Substitutions in an antibody Fv designed against a YkgJ family cysteine cluster protein

Target sequence: MNEQWYAPGVNFSCTRCSRCCRHDSGYVFLSEDDIRTLRHHLSLSRKDFIQQYCTVVDFSVAKRVSLKEQENFDCIFWKDGGCSVYEARPLQCRAYPFWERHMESKKDWDALEHECPGINAGAHHSREEIEDWLRARKNSPLTERG

Starting Fv, numbered sequentially along each chain: VH: QVQLQESGPGLVKPSETLSLTCTVSGFSVSSKAWHWVRQAPGKGLEWLGVIFSDGETLYNTPFTSRLTISVDTSKNQFSLKLSSVTAADTAVYYCARGDRGSFDHWGQGTLVTVSS VL: EIVLTQSPDFQSVTPKEKVTITCRASQSVILLLHWYQQKPDQSPKLLIKHASKLESGIPSRFSGSGSGTDFTLTINSLEAEDAATYYCQQTVSLNETFGQGTKLEIK

Modelled complex:
Amino acid sequence: MNEQWYAPGVNFSCTRCSRCCRHDSGYVFLSEDDIRTLRHHLSLSRKDFIQQYCTVVDFSVAKRVSLKEQENFDCIFWKDGGCSVYEARPLQCRAYPFWERHMESKKDWDALEHECPGINAGAHHSREEIEDWLRARKNSPLTERG
Amino acid sequence: QVQLQESGPGLVKPSETLSLTCTVSGFSVSSKAWHWVRQAPGKGLEWLGVIFSDGETLYNTPFTSRLTISVDTSKNQFSLKLSSVTAADTAVYYCARGDRGSFDHWGQGTLVTVSS
Amino acid sequence: EIVLTQSPDFQSVTPKEKVTITCRASQSVILLLHWYQQKPDQSPKLLIKHASKLESGIPSRFSGSGSGTDFTLTINSLEAEDAATYYCQQTVSLNETFGQGTKLEIK
Repeated sequence: MNEQWYAPGVNFSCTRCSRCCRHDSGYVFLSEDDIRTLRHHLSLSRKDFIQQYCTVVDFSVAKRVSLKEQENFDCIFWKDGGCSVYEARPLQCRAYPFWERHMESKKDWDALEHECPGINAGAHHSREEIEDWLRARKNSPLTERG
Repeated sequence: QVQLQESGPGLVKPSETLSLTCTVSGFSVSSKAWHWVRQAPGKGLEWLGVIFSDGETLYNTPFTSRLTISVDTSKNQFSLKLSSVTAADTAVYYCARGDRGSFDHWGQGTLVTVSS
Repeated sequence: EIVLTQSPDFQSVTPKEKVTITCRASQSVILLLHWYQQKPDQSPKLLIKHASKLESGIPSRFSGSGSGTDFTLTINSLEAEDAATYYCQQTVSLNETFGQGTKLEIK
């Protein structure tokens, strides 16, 4: 039978450790929907939002728009112990840890334990919930326009 | 403390332009976002549009051809013009400050009647 | 356009009772859902922002919950001054929208 390894569901809860937002350089790629939600939340035009909070990343085969980082590689929105735009977080952040590459095998999923203490702990997430997150990301193309 | 106050004519003839001004005190219109909302008698709230600090505007789709929102930073005011009005535009008009999405300060509202 | 549907449209309630008002979005609004109170002949007043955050100066008998598409405003131990119309609002979409309103009357 060709069932996904996560068919019984998985356990995860965010412990608010902030590791995904802090200390290590990483990209938070944005869709146009993400940009609209964030700039509206911050009361900014698109131009001002991109200028203040984003950078364009060129991967030769594609361009992407990512959130900026602070000098210490924290996400630009990490302040005072948390995400200052938590209510309007980009889809990439909201969907974590339910990304396609994490869900390819149990081994890939379990490897996240080294980076996130909430993996295999806390609340149960059903197969349907996981697949809803995977579908949401597939349906939200990343913008190339800075 | 932040206060908003609408002003303008309470009666406008059909086909003419409805024009309102919101005067802001206790805060600069150069920050945050500034919204217009209306409420027809006995009806719910209808968002009209917003102006941002750099002068960019967004208008609710049905109003895009008739609505202009502008700001005058020297007077700490922002304004609404709605052209080609009909009786359907009779409503109480509110100005509001947007902060992180929510509207935390509202004017008291002004009734505009569109009538011959 | 994101449509917000409130339930009920109208409710007559007795003081001290718990009141629950719901707001359902036609698509996800994440946590960008806000609640307003409007008393007769007054402008709306912000009660709850971002689904569950109580605005400063609002009595603690008001609370909000939900995320995504299903949201709830709760009034514990209703008081006579709570007679008003209540609106939800989403601010994730460029065309911001309000729910149709829920009118509460006190017996």

All structures and effects described here were predicted by a model, and none was measured experimentally.

Trial 1. VH D54Q with VL H50R was predicted to weaken binding greatly. In the starting design, VH D54 hydrogen-bonded to target S45, and VL H50 lay against target H41 and E87. The variant could not be placed reliably on the target, and the two effects could not be separated. The starting design remained the parent sequence.

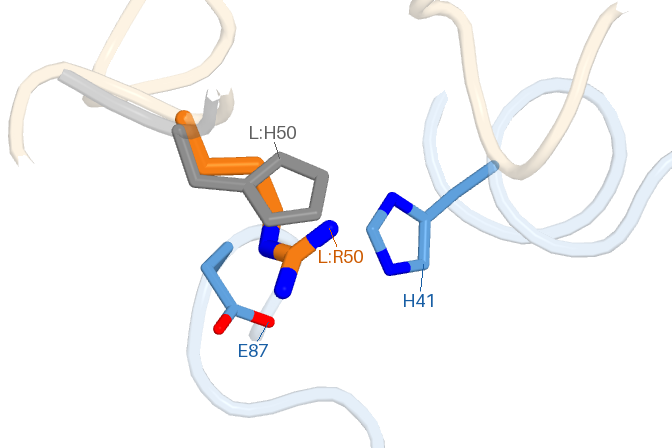
VL H50R overlaid on the parent pose near target H41 and E87, with the old side chain gray, the new one orange and target residues blue. Here and below, any dashes link polar atoms that lie close in one sampled model; the text follows the consensus of the predictions, so the two can differ.

Trial 2. With VL I30E, predicted affinity fell sharply, and the substitution was dropped. The isoleucine had rested against target R94. Glutamate might have paired with that arginine, but no dependable binding mode emerged. Loss of nonpolar contact, or repulsion from nearby target E87, may have been responsible.

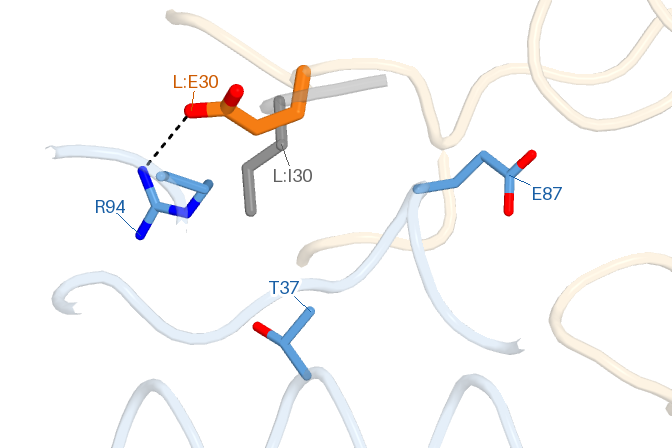
VL I30E with target T37, E87 and R94.

Trial 3. VH F52Y with VL L94D was predicted to strengthen binding. The tyrosine kept the ring's contacts with target S43 and L44 and added a hydrogen bond to target H40. The aspartate still lay against target R36 and formed salt bridges with it and target R39, although VH E56 lost its own bridge to the latter. Both substitutions added polar interactions while preserving packing, so either could have helped. Both entered the parent sequence.

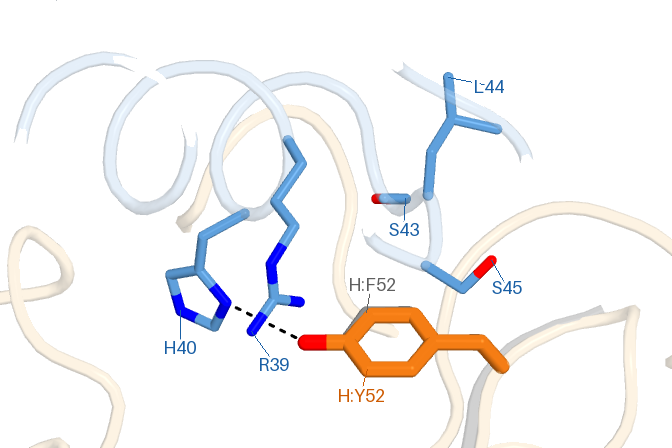
VH F52Y with target R39, H40, S43, L44 and S45.

Trial 4. VH D54Q alone made the Fv far less likely to bind, by the model, and was not kept. The aspartate had hydrogen-bonded to target S45 while close to the like charge of target D48. Glutamine removed that charge, yet yielded no reliable complex, perhaps because the longer side chain fitted poorly beside the serine.

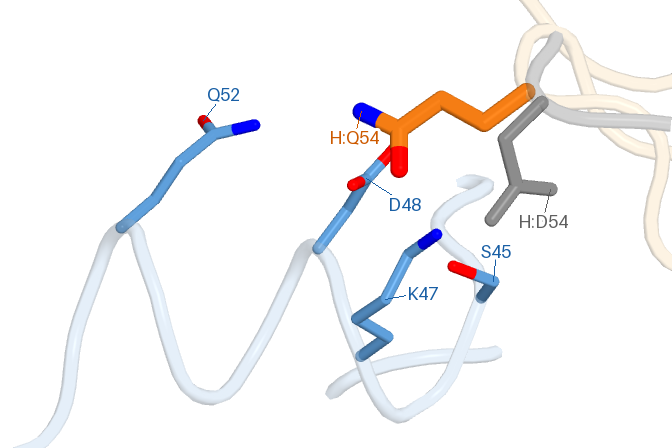
VH D54Q overlaid on the parent pose, with target S45, K47, D48 and Q52.

Trial 5. VH K32S with VH Y52G lowered predicted affinity steeply, and both were discarded. VH K32 had only grazed target S43, whereas VH Y52 had engaged target H40, S43 and L44. Removal of the ring was the likelier cause, although it was not tested alone and the variant's placement was uncertain.

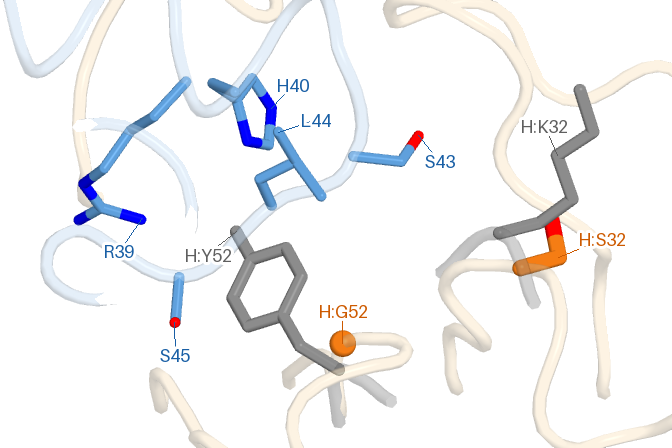
VH Y52G and VH K32S overlaid on the parent pose, with target R39, H40, S43, L44 and S45.

Trial 6. With VH K32N and VH R100Y, predicted affinity rose, and the pair was carried forward. The asparagine, like the lysine, made only marginal contact with target S43. The tyrosine retained the packing and backbone-to-backbone hydrogen bond with target H41 but gave up the arginine's side-chain bonds to target H41 and S84. Elsewhere, VH Y52 gained a hydrogen bond to target R39. An aromatic ring may have suited the histidine better, but neither substitution was isolated.

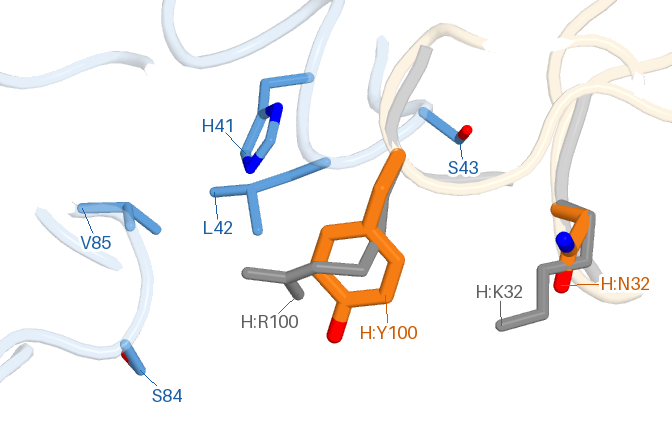
VH R100Y and VH K32N with target H41, L42, S43, S84 and V85.

Trial 7. VL I30R with VL D94E left predicted affinity about the same, and the parent sequence stood. The arginine gained a salt bridge to target D33 and a hydrogen bond to the backbone of target R89, but lay against the like charge of target R94. The glutamate kept the contacts with target R36 and R39 and lost a hydrogen bond to target H40, which VL E96 engaged instead. Gains and costs may have cancelled.

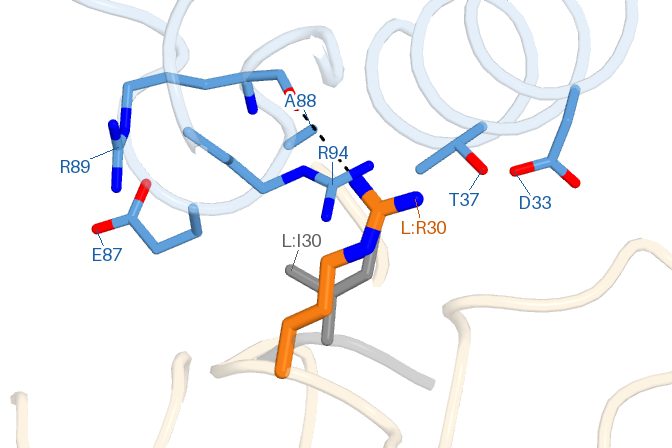
VL I30R with target D33, T37, E87, R89 and R94.

Trial 8. VL N95T made binding more likely, by the model, and joined the parent sequence. Neither residue touched the target consistently, so direct contacts did not explain the gain. Nearby, VL V92 gained packing and a backbone hydrogen bond with target T37, while VL D94 lost its bond to target H40. The branched threonine may have adjusted the shape of CDR-L3.

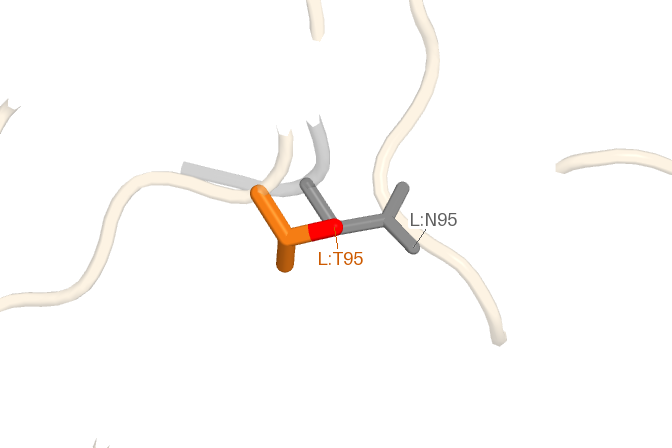
VL N95T, with no target residue near enough to be drawn.

Trial 9. VH D54N with VL I30L was predicted to weaken binding, and the pair was set aside. The asparagine kept the hydrogen bond to target S45 without a like charge beside target D48, and the leucine met target R94 as isoleucine had. These contacts did not account for the decline.

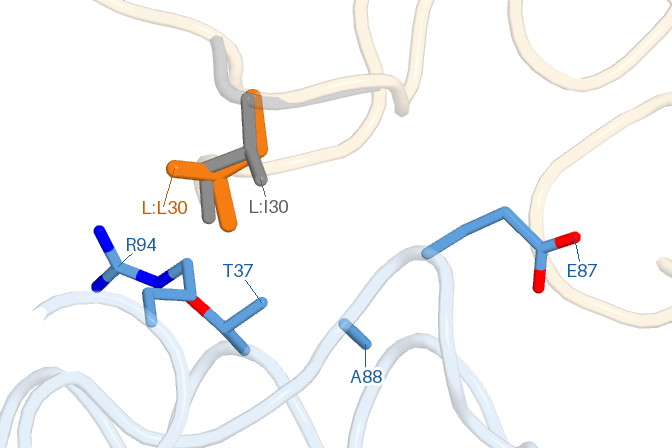
VL I30L with target T37, E87, A88 and R94.

Trial 10. With VH Y52N and VL L32N, predicted affinity fell markedly, and neither was retained. VH Y52 had hydrogen-bonded to target R39 and H40 and covered target S43 to S45, while VL L32 had lain against target E87 and A88. No convincing complex was obtained, plausibly because small polar amides could not replace these larger packing surfaces.

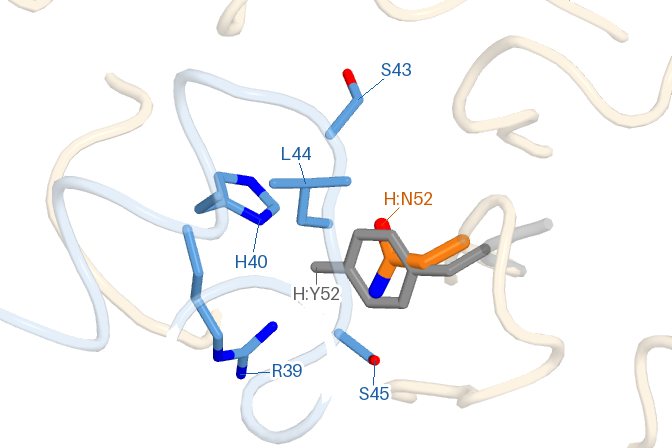
VH Y52N overlaid on the parent pose, with target R39, H40, S43, L44 and S45.

Trial 11. VH G98A with VL I30L was predicted to strengthen binding greatly, giving a new parent sequence. Direct contacts hardly changed: VH A98 only brushed target S43, and VL L30 stayed against target R94. However, VH N32 gained a hydrogen bond to target S43, and VL D94 settled against target H40. Alanine may have stiffened CDR-H3. The leucine had also appeared in trial 9, which suggested, without proving, that VH G98A helped here and VH D54N hurt there.

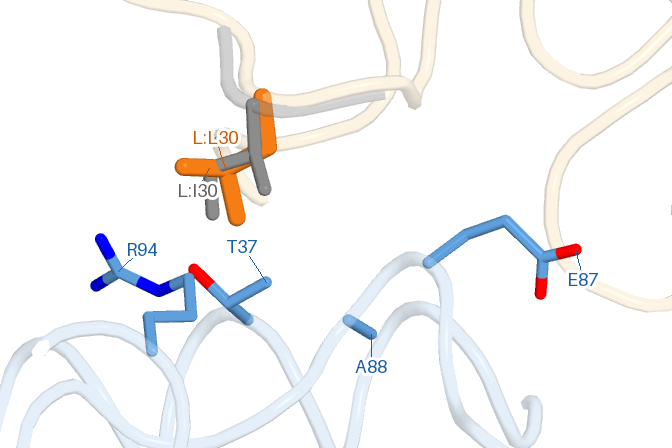
VL I30L with target T37, E87, A88 and R94.

Trial 12. VL L32Q with VL E96P made the Fv much less likely to bind, by the model, and was rejected. The glutamine exchanged packing against target E87 and A88 for a hydrogen bond to the backbone of target E87, and the proline lost contact with target H40. New backbone bonds formed to target H40 and H41, but VH Y52 lost both its hydrogen bonds and VL V92 lost its bond to target T37. The disturbance thus appeared to reach both chains.

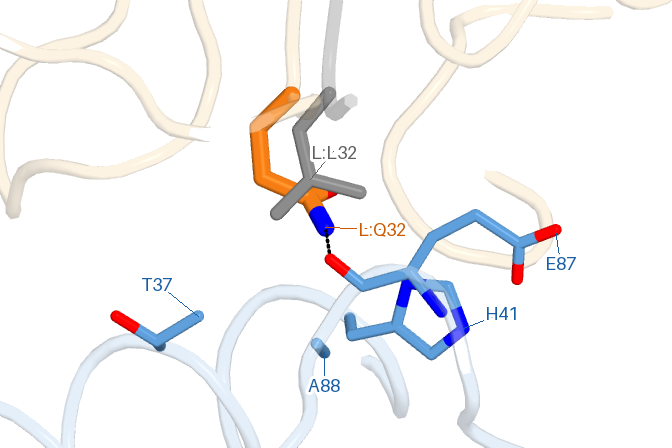
VL L32Q with target T37, H41, E87 and A88.

Trial 13. VH D54R with VL K53N caused a large fall in predicted affinity and was not adopted. Arginine might have paired with target D48, but no trustworthy placement was found. As with glutamine, its length may have disrupted the bond to target S45. VL K53N also removed the charge that had bridged to target E87, so either substitution could have contributed.

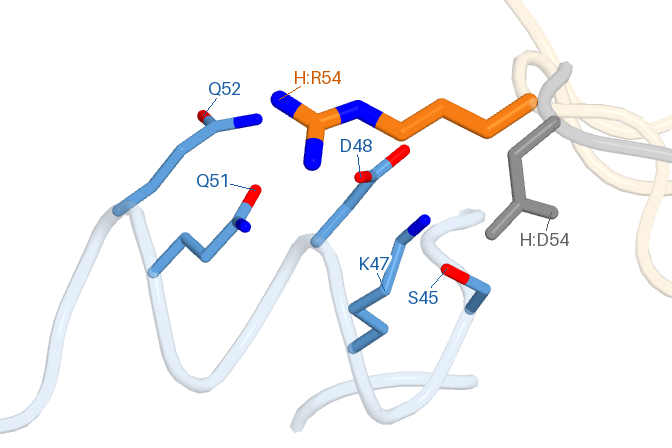
VH D54R overlaid on the parent pose, with target S45, K47, D48, Q51 and Q52.

Trial 14. VL E96W had little effect on predicted affinity, and the parent sequence was retained. Tryptophan still lay against target H40 but lacked the glutamate's hydrogen bond. VL S93 and VL D94 bonded to that histidine instead, and VL D94 bridged to target R36. These gains may have offset hydrogen bonds lost by VH N32, VH Y52 and VL V92.

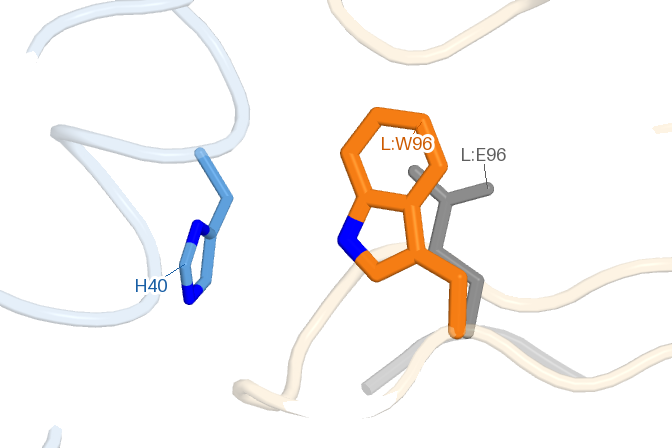
VL E96W with target H40.

The best design, from trial 11, carried VH K32N, F52Y, G98A and R100Y with VL I30L, L94D and N95T. Its interface was modelled with confidence, and its predicted affinity was far above that of the starting Fv.

Final Fv: VH: QVQLQESGPGLVKPSETLSLTCTVSGFSVSSNAWHWVRQAPGKGLEWLGVIYSDGETLYNTPFTSRLTISVDTSKNQFSLKLSSVTAADTAVYYCARADYGSFDHWGQGTLVTVSS VL: EIVLTQSPDFQSVTPKEKVTITCRASQSVLLLLHWYQQKPDQSPKLLIKHASKLESGIPSRFSGSGSGTDFTLTINSLEAEDAATYYCQQTVSDTETFGQGTKLEIK

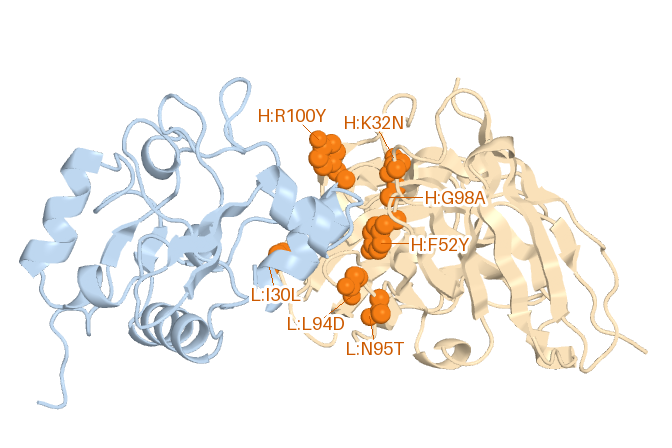
The final complex, with the target pale blue, the Fv pale orange and side chains that differ from the start as orange spheres.

Overall, the predictions favored aromatic and acidic side chains around target residues 36 to 45. These were tyrosine at VH 52 for both packing and hydrogen bonds, tyrosine at VH 100 against target H41, an acid at VL 94 beside target R36 and R39, and the short aspartate at VH 54 despite nearby target D48. Around target E87, A88 and R94, they favored aliphatic residues at VL 30 and VL 32, with VL H50 and VL K53 retained. Glutamate and tryptophan served about equally at VL 96, while VL T95, and possibly VH A98, appeared to help indirectly. The clearest changes to avoid were glutamine at VH 54 and glutamate at VL 30. Small residues at VH 52, amides at VL 32 and proline at VL 96 were also disfavored, although, like most of the favored substitutions, they were examined only in pairs.